# Mutating a helical minibinder against PhoP

The target was the alkaline phosphatase synthesis transcriptional regulatory protein PhoP from Roseobacteraceae, possibly a single domain of it.

Target sequence: MDGQLKRIAYVEDDADIRELTELALTQIGGYDVAVYASGPEALARITAFQPDMVLLDVMMPEMDGPEVFERLNRIDAIRPVPKAFMTAKARRDEIEGLIAIGAVGVIAKPFDPMTLSSQVLDLWKSTAHAA

Starting design: RKRKRRDEEDEEDDRDRRRKLREIFRELFRFLRQGDGEDFLKLLRRLKEIMRKRKNRDKDDERRRDKFEQLAEMFERLREFLKERFRAR

Structure prediction before any mutation:
Amino acid sequence: MDGQLKRIAYVEDDADIRELTELALTQIGGYDVAVYASGPEALARITAFQPDMVLLDVMMPEMDGPEVFERLNRIDAIRPVPKAFMTAKARRDEIEGLIAIGAVGVIAKPFDPMTLSSQVLDLWKSTAHAA
Amino acid sequence: RKRKRRDEEDEEDDRDRRRKLREIFRELFRFLRQGDGEDFLKLLRRLKEIMRKRKNRDKDDERRRDKFEQLAEMFERLREFLKERFRAR
């Protein structure tokens, strides 16, 4: 877990947003990215990927981001992995609520594909794992 | 042509749309990495047409409309960056 941000897991139900975001992170950021179309898919597969960071869309059908977050924290290998939310609602109280449950931060949507990789790195650097 | 076919044809159209969009994305990111693109304006027109079709498909579902608007804004930011890059050439 220590050292360098390399592997990013990303959960997003919209196929086009998922594809564009993956390409931004791989092509601009140089990261190794695994994408999942739903919470259940992520829960089934994320441990084998061994992510250094998890990005969760908040608004998803059936299992939303906060529920995925809670369930990921029940997996021993994933519990210490920094997790950030991607949300269209950037009100301070909503952000504070997501931080209070343990997220390392939030990324506002819509995000800029050209700057997303630096935003993710900044959040990751703010965690004990970067030290 | 309007037809009475079922979900199979809609799924094929959606799969075809996703394949075309993936190709456009890869070409756009190739332009970013290599700084070389031959027909940038034609690529933007293809993207606009694909987005128009998605907008029409998604118009009757609030959640899908919200996702479309997020994607459209992401494209606009990418488009502005690319225009600035090629104008400065």

The 89-residue binder lay with helix 1 along the target helix that includes Asp16 to Ile28. Binder helix 3 stretched from the target's acidic residues around Asp13 to its Lys109–Met114 loop, while helix 2 contributed Arg54.

All structures and binding effects here were computed by prediction, and none was measured in a laboratory. Each candidate carried mutations made on the current lead, initially the starting design.

## 1. K67A and L71A

The K67A and L71A changes were predicted to hurt binding severely. In helix 3, Lys67 had formed salt bridges with target Glu12, Asp13 and Asp57, and Leu71 had rested on target Asp16 and Ile17. Alanine offers neither charge nor reach, which may explain why the binder could not be placed reliably.

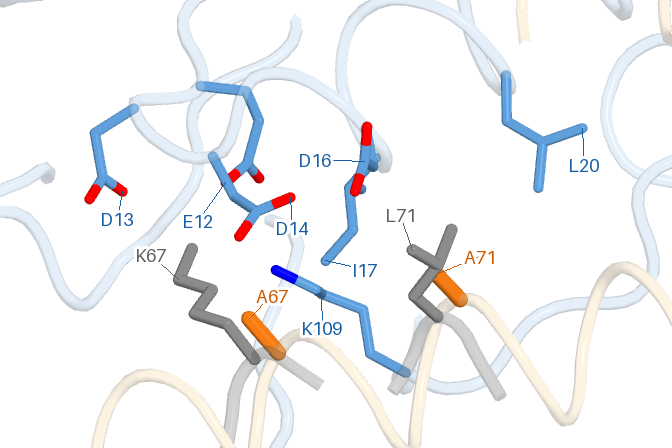
K67A and L71A near target Asp13, Asp16 and Ile17, with old side chains gray, new ones orange and target residues blue. In every panel, a dashed line is a polar contact in that particular model; the text goes by what most predictions agree on, which may be fewer bonds.

## 2. L71K and F81V

Put simply, L71K with F81V made the modelled binder stick less tightly. Lys71 gained salt bridges to target Asp14 and Asp16, but binder Arg54 lost those same partners, so the new charge seemed only to replace an existing one. Farther along helix 3, the smaller Val81 touched target Asp112 instead of Met114.

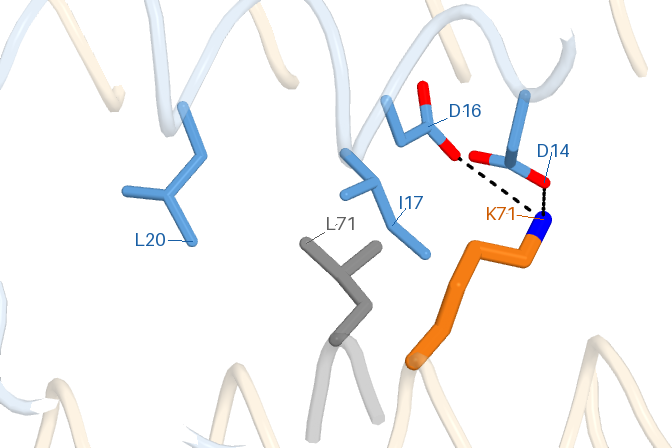
L71K beside target Asp14, Asp16 and Ile17.

## 3. L21R and E73R

After L21R and E73R, predicted affinity held about level, and the lead was kept. Arg21 in helix 1 bridged to target Asp16 while binder Arg17 let go of it, apparently an even trade. Position 73 in helix 3 leaned on target Pro110 with either charge.

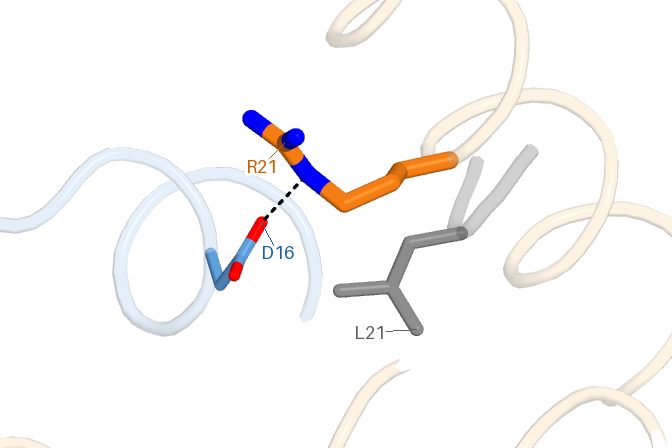
L21R beside target Asp16.

## 4. R77Q and L78P

The binder bearing R77Q and L78P underperformed the current lead in the prediction. Gln77 still touched target Asp112, but position 78 shifted from target Met114 to Pro113. Proline lacks a backbone amide hydrogen and may have disturbed helix 3.

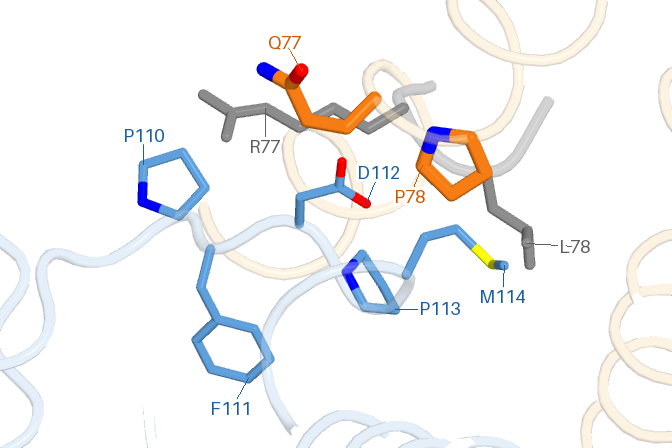
R77Q and L78P along the target loop from Pro110 to Met114.

## 5. R54H and R63H

The R54H and R63H changes weakened predicted binding. His54 made no lasting contact, giving up the salt bridges to target Asp14 and Asp16. His63 in helix 3 stayed on target Pro61 and met Asp13 through a hydrogen bond instead of a salt bridge. Shorter and mostly uncharged, histidine probably served the acidic patch poorly at position 54.

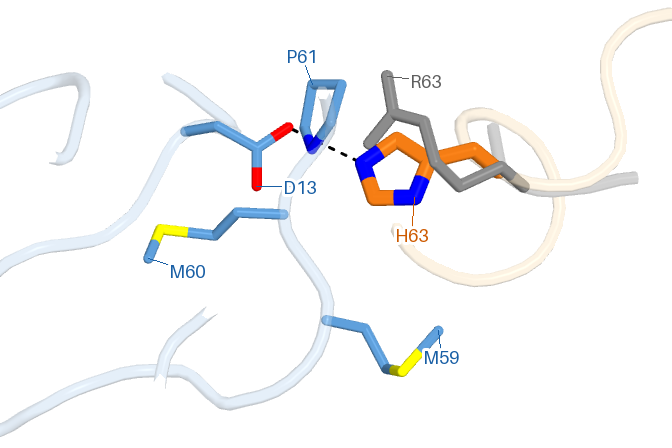
R63H near target Asp13 and Pro61.

## 6. R54N and Q70M

With R54N and Q70M, the binder was expected to stick far less tightly. Its pose was uncertain, so new contacts could not be read. Asparagine removed the charge facing target Asp14 and Asp16, and methionine could not reproduce the hydrogen bond from Gln70 in helix 3 to target Lys109. Either loss could have mattered.

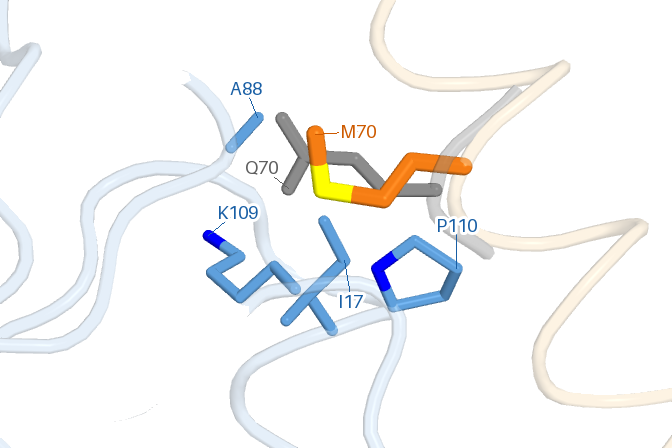
Q70M near target Lys109 and Pro110.

## 7. R22E and L32K

As a result of R22E and L32K, both in helix 1, computed affinity fell sharply. Glu22 turned a salt bridge with target Glu19 into a meeting of like charges, and Lys32 abandoned the nonpolar contact with target Met114. Binder Phe29 also slipped off target Leu20 and Leu23, suggesting that the helix sat less snugly.

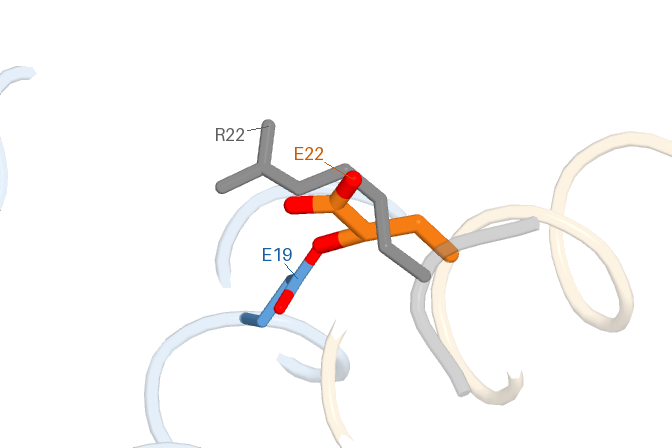
R22E opposite target Glu19.

## 8. L71R and F75Y

The binder bearing L71R and F75Y fell far behind the current lead in predicted binding, with no dependable placement. Leu71 had covered target Asp16 and Ile17, and Phe75, a turn along helix 3, had met target Leu20. A charge and a hydroxyl may have been costly to bury against Ile17 and Leu20.

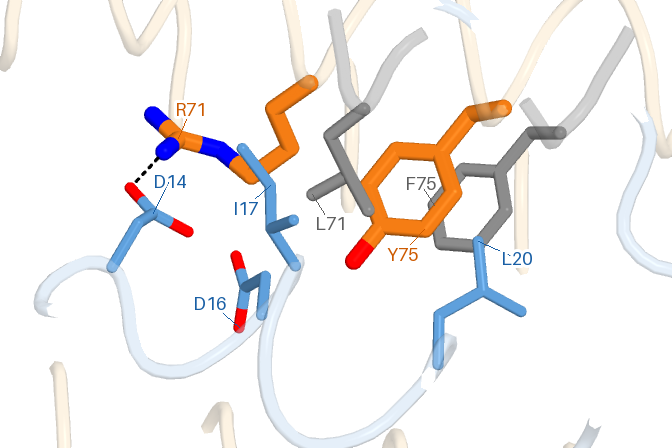
L71R and F75Y near target Asp16, Ile17 and Leu20.

## 9. R17K and F29Y

The R17K and F29Y changes in helix 1 badly hurt modelled binding and left the pose unresolved. Lysine retained the charge with which Arg17 had paired with target Asp16. Phe29 had nestled among target Leu20, Leu23, Ala24, Gln27 and Ile28, where an added hydroxyl might not fit, though its effect was not isolated.

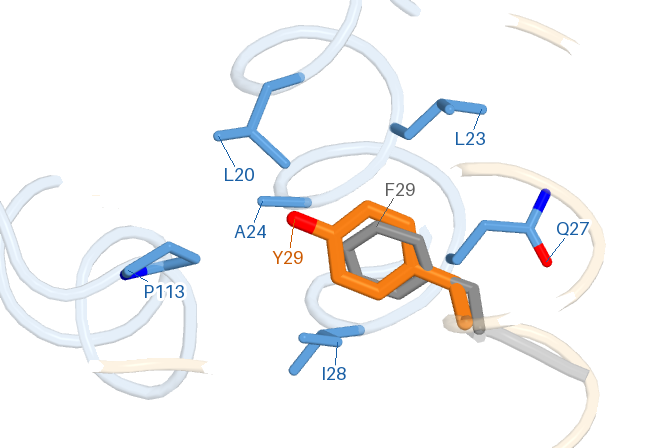
F29Y among target Leu20, Leu23, Ala24, Gln27 and Ile28.

## 10. F25L and R63Y

Put simply, F25L with R63Y was predicted to make the binder stick far more tightly, and this candidate became the current lead. Leu25 in helix 1 kept target Leu20 and Leu23 but no longer pressed on Glu19. Tyr63 exchanged the salt bridge to target Asp13 for a hydrogen bond, stayed on Pro61 and also bonded to the backbone of target Met59. Binder Met74 and Arg77 newly packed against target Pro110. The helices may have seated better, though the credit could not be divided.

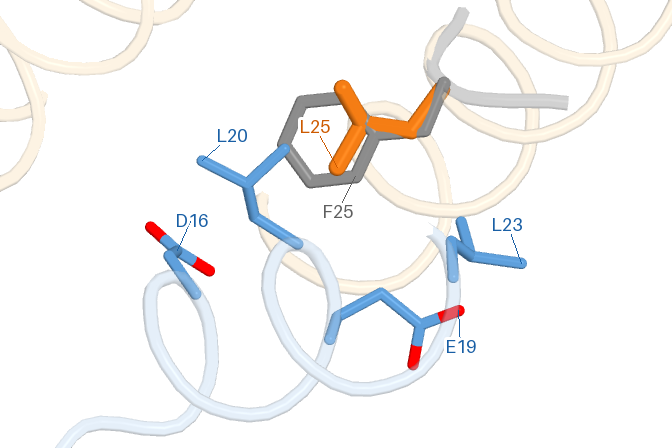
F25L facing target Glu19, Leu20 and Leu23.

## 11. E73D and L78Q

Following E73D and L78Q, predicted affinity dropped steeply. Asp73 still touched target Pro110, and Gln78 met Pro113, which Leu78 had only grazed along with Met114. Binder Arg77 lost its packing on target Phe111, and Arg33 its packing on Gln27. These shifts hardly explained so large a fall, though aspartate's weak helix propensity and glutamine's polarity may have contributed.

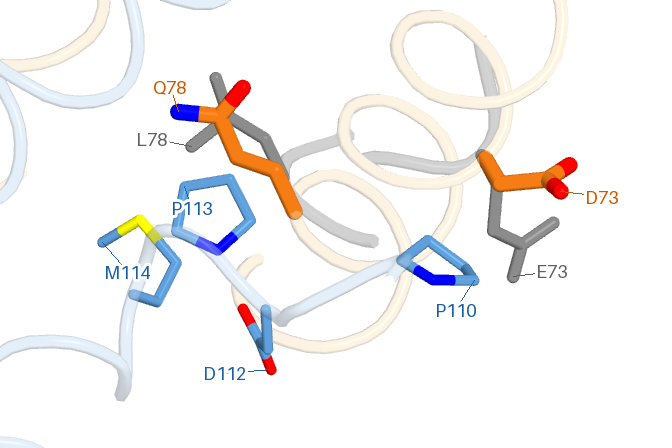
L78Q and E73D near target Pro110, Pro113 and Met114.

## 12. R33H and M74Y

The binder bearing R33H and M74Y did worse than the current lead in the model. His33 in helix 1 lost the hydrogen bond and packing with target Gln27. Tyr74 in helix 3 touched the same target residues as methionine, namely Ile17, Leu20, Pro110 and Phe111. The missing Gln27 contact or the stiffer ring could have been responsible.

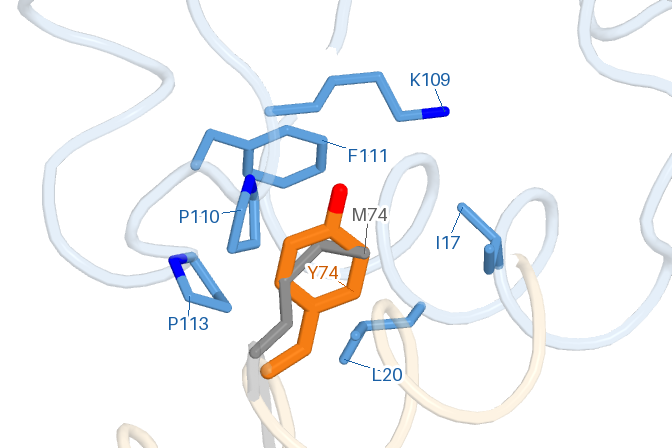
M74Y among target Ile17, Leu20, Pro110 and Phe111.

## 13. R18V and K67L

The R18V and K67L changes were computed to impair binding greatly, leaving no trustworthy pose. Binder Arg18 in helix 1 had touched target Ala15, close to the like-charged target Arg18. Leu67 offered only hydrocarbon to target Glu12, Asp13 and Asp57. As in candidate 1, losing the lysine was a plausible cause.

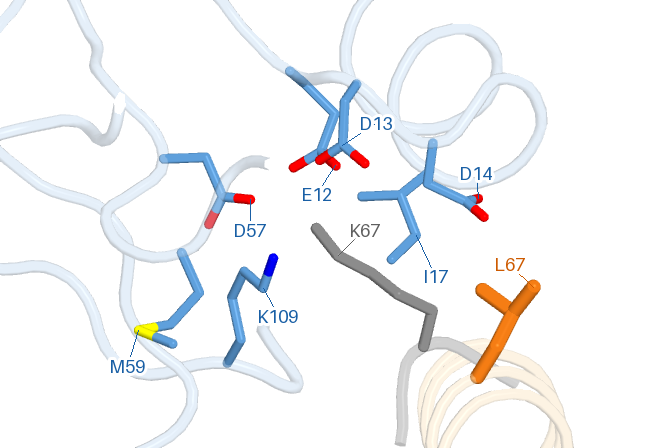
K67L near target Glu12, Asp13 and Asp57.

## 14. R17L and L25Y

With R17L and L25Y, the modelled binder held on much less tightly. Leu17 gave up the salt bridge to target Asp16. Tyr25 hydrogen-bonded to that aspartate, but put a ring back against target Glu19, and binder Arg33 lost its packing on target Gln27. The new bond apparently could not offset the lost charge or added bulk.

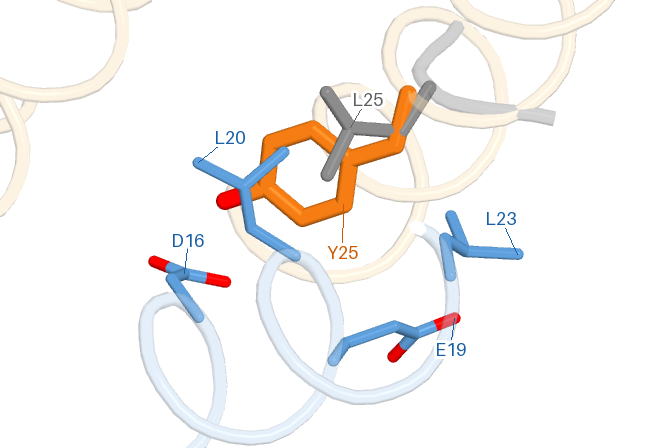
L25Y near target Asp16, Glu19, Leu20 and Leu23.

## 15. R77W and F81L

After R77W and F81L, expected affinity was about unchanged, and the lead stayed. Trp77 gave up a hydrogen bond to the backbone of target Pro110 but extended its packing to Pro113, while Leu81 kept target Met114. Added surface may have balanced the lost bond.

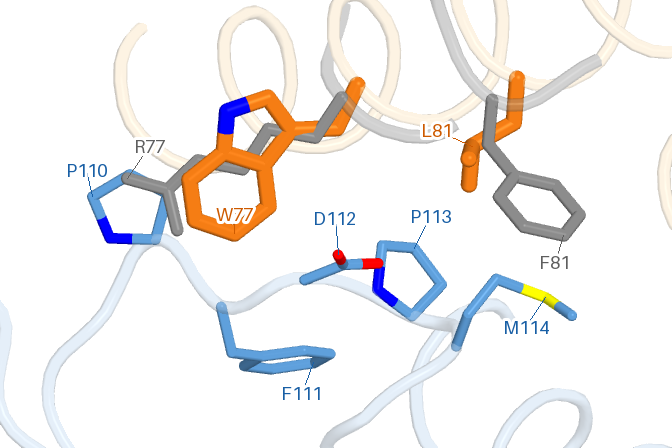
R77W and F81L against target Pro110 to Met114.

## 16. Y63H and R77M

The binder bearing Y63H and R77M performed like the current lead in the prediction and was not adopted. His63 preserved the hydrogen bond to target Asp13 but not the one to the Met59 backbone. Met77, like tryptophan, traded its bond to target Pro110 for contact with Pro113. Neither backbone bond appeared indispensable.

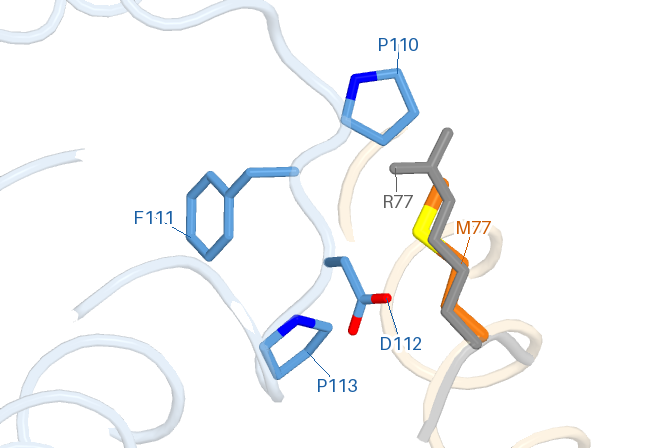
R77M against target Pro110, Phe111, Asp112 and Pro113.

## 17. L21F and F75Q

The L21F and F75Q changes were roughly neutral for predicted binding, so the lead stood. Phe21 lay on target Asp16 as leucine had. Gln75 only brushed target Leu20, and binder Met74 lost contact with it. Position 75 thus seemed to tolerate polarity, casting more suspicion on L71R in candidate 8.

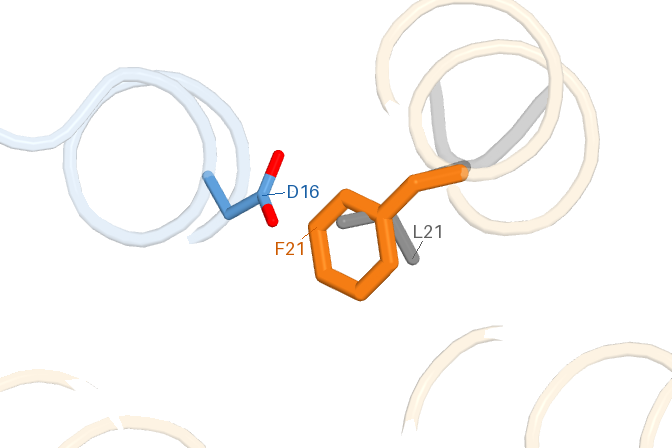
L21F beside target Asp16.

## 18. R77M and F81W

Put simply, R77M with F81W made the binder stick more tightly in the model, giving a new lead. Met77 kept the packing on target Pro110, Phe111 and Asp112. Trp81 retained target Met114 and added a hydrogen bond to Asp112, which phenylalanine's ring cannot donate. Binder Phe29 also reached target Pro113 and Met114. Candidate 16 hinted that tryptophan mattered more, but neither mutation was tested alone.

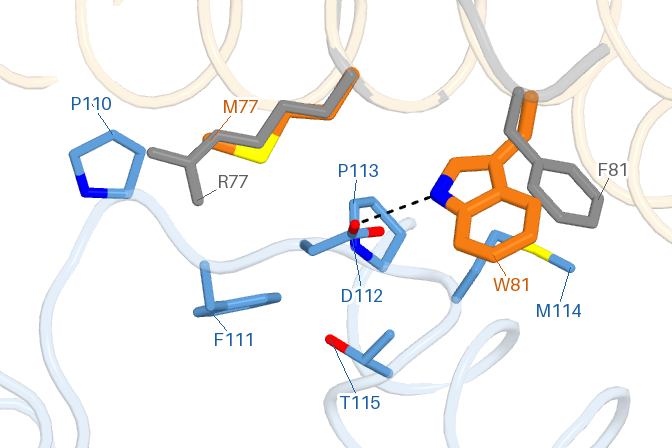
R77M and F81W beside target Pro110, Asp112 and Met114.

## 19. R18S and L21I

As a result of R18S and L21I, predicted affinity increased, and both were carried forward. Ser18 still touched target Ala15 and Ile21 still touched Asp16. Binder Arg17 gained packing on target Asp16, while Lys67 lost it on target Ile17. These contacts explained little, although removing a positive charge near target Arg18 may have helped.

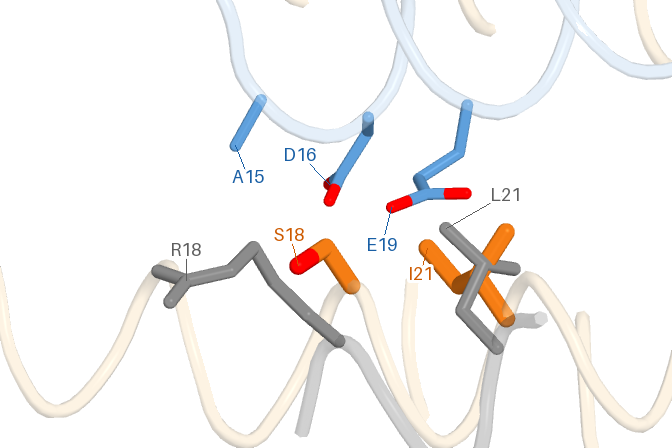
R18S and L21I near target Ala15, Asp16 and Glu19.

## The final design

Candidate 19 was the best overall, combining R18S, L21I, F25L, R63Y, R77M and F81W. Its interface was modelled with confidence, and its predicted binding was far better than that of the starting design.

Final sequence: RKRKRRDEEDEEDDRDRSRKIREILRELFRFLRQGDGEDFLKLLRRLKEIMRKRKNRDKDDEYRRDKFEQLAEMFEMLREWLKERFRAR

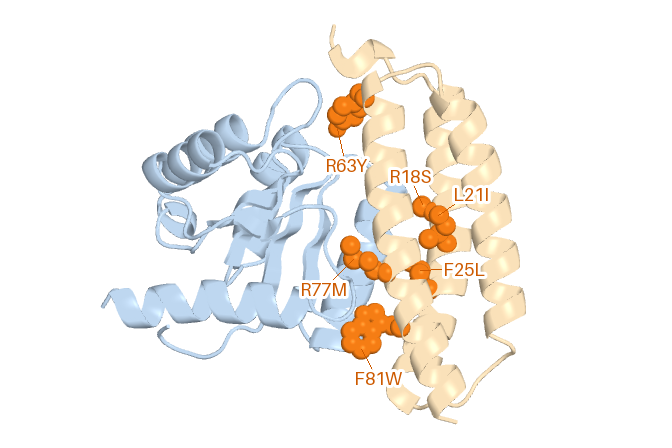
The final complex, with the target pale blue, the binder pale orange and side chains that differ from the start as orange spheres.

## What this target wants from a binder

Because mutations came in pairs, individual preferences remained inferences. The predictions favored positive binder residues facing the target's acids: Lys67 at Glu12, Asp13 and Asp57, Arg54 at Asp14 and Asp16, Arg17 at Asp16, and Arg22 at Glu19. Further positive charge near Asp16 merely displaced existing salt bridges.

They also favored nonpolar binder side chains at Leu25, Phe29, Leu32, Leu71, Met74 and Leu78, covering target Ile17, Leu20, Leu23 and the Pro110–Met114 loop. Around these, the preferred designs had hydrogen bonds from binder Arg33 to target Gln27, Tyr63 to Asp13, Gln70 to Lys109, and Trp81 to Asp112. Binder positions 21, 75 and 77 accepted varied chemistry, and a small serine suited position 18.

The predictions argued against stripping the charge from binder positions 54 or 67, placing an acid at 22, introducing charge at 32 or 71, using tyrosine at 25, 29 or 74, and putting proline or glutamine at 78.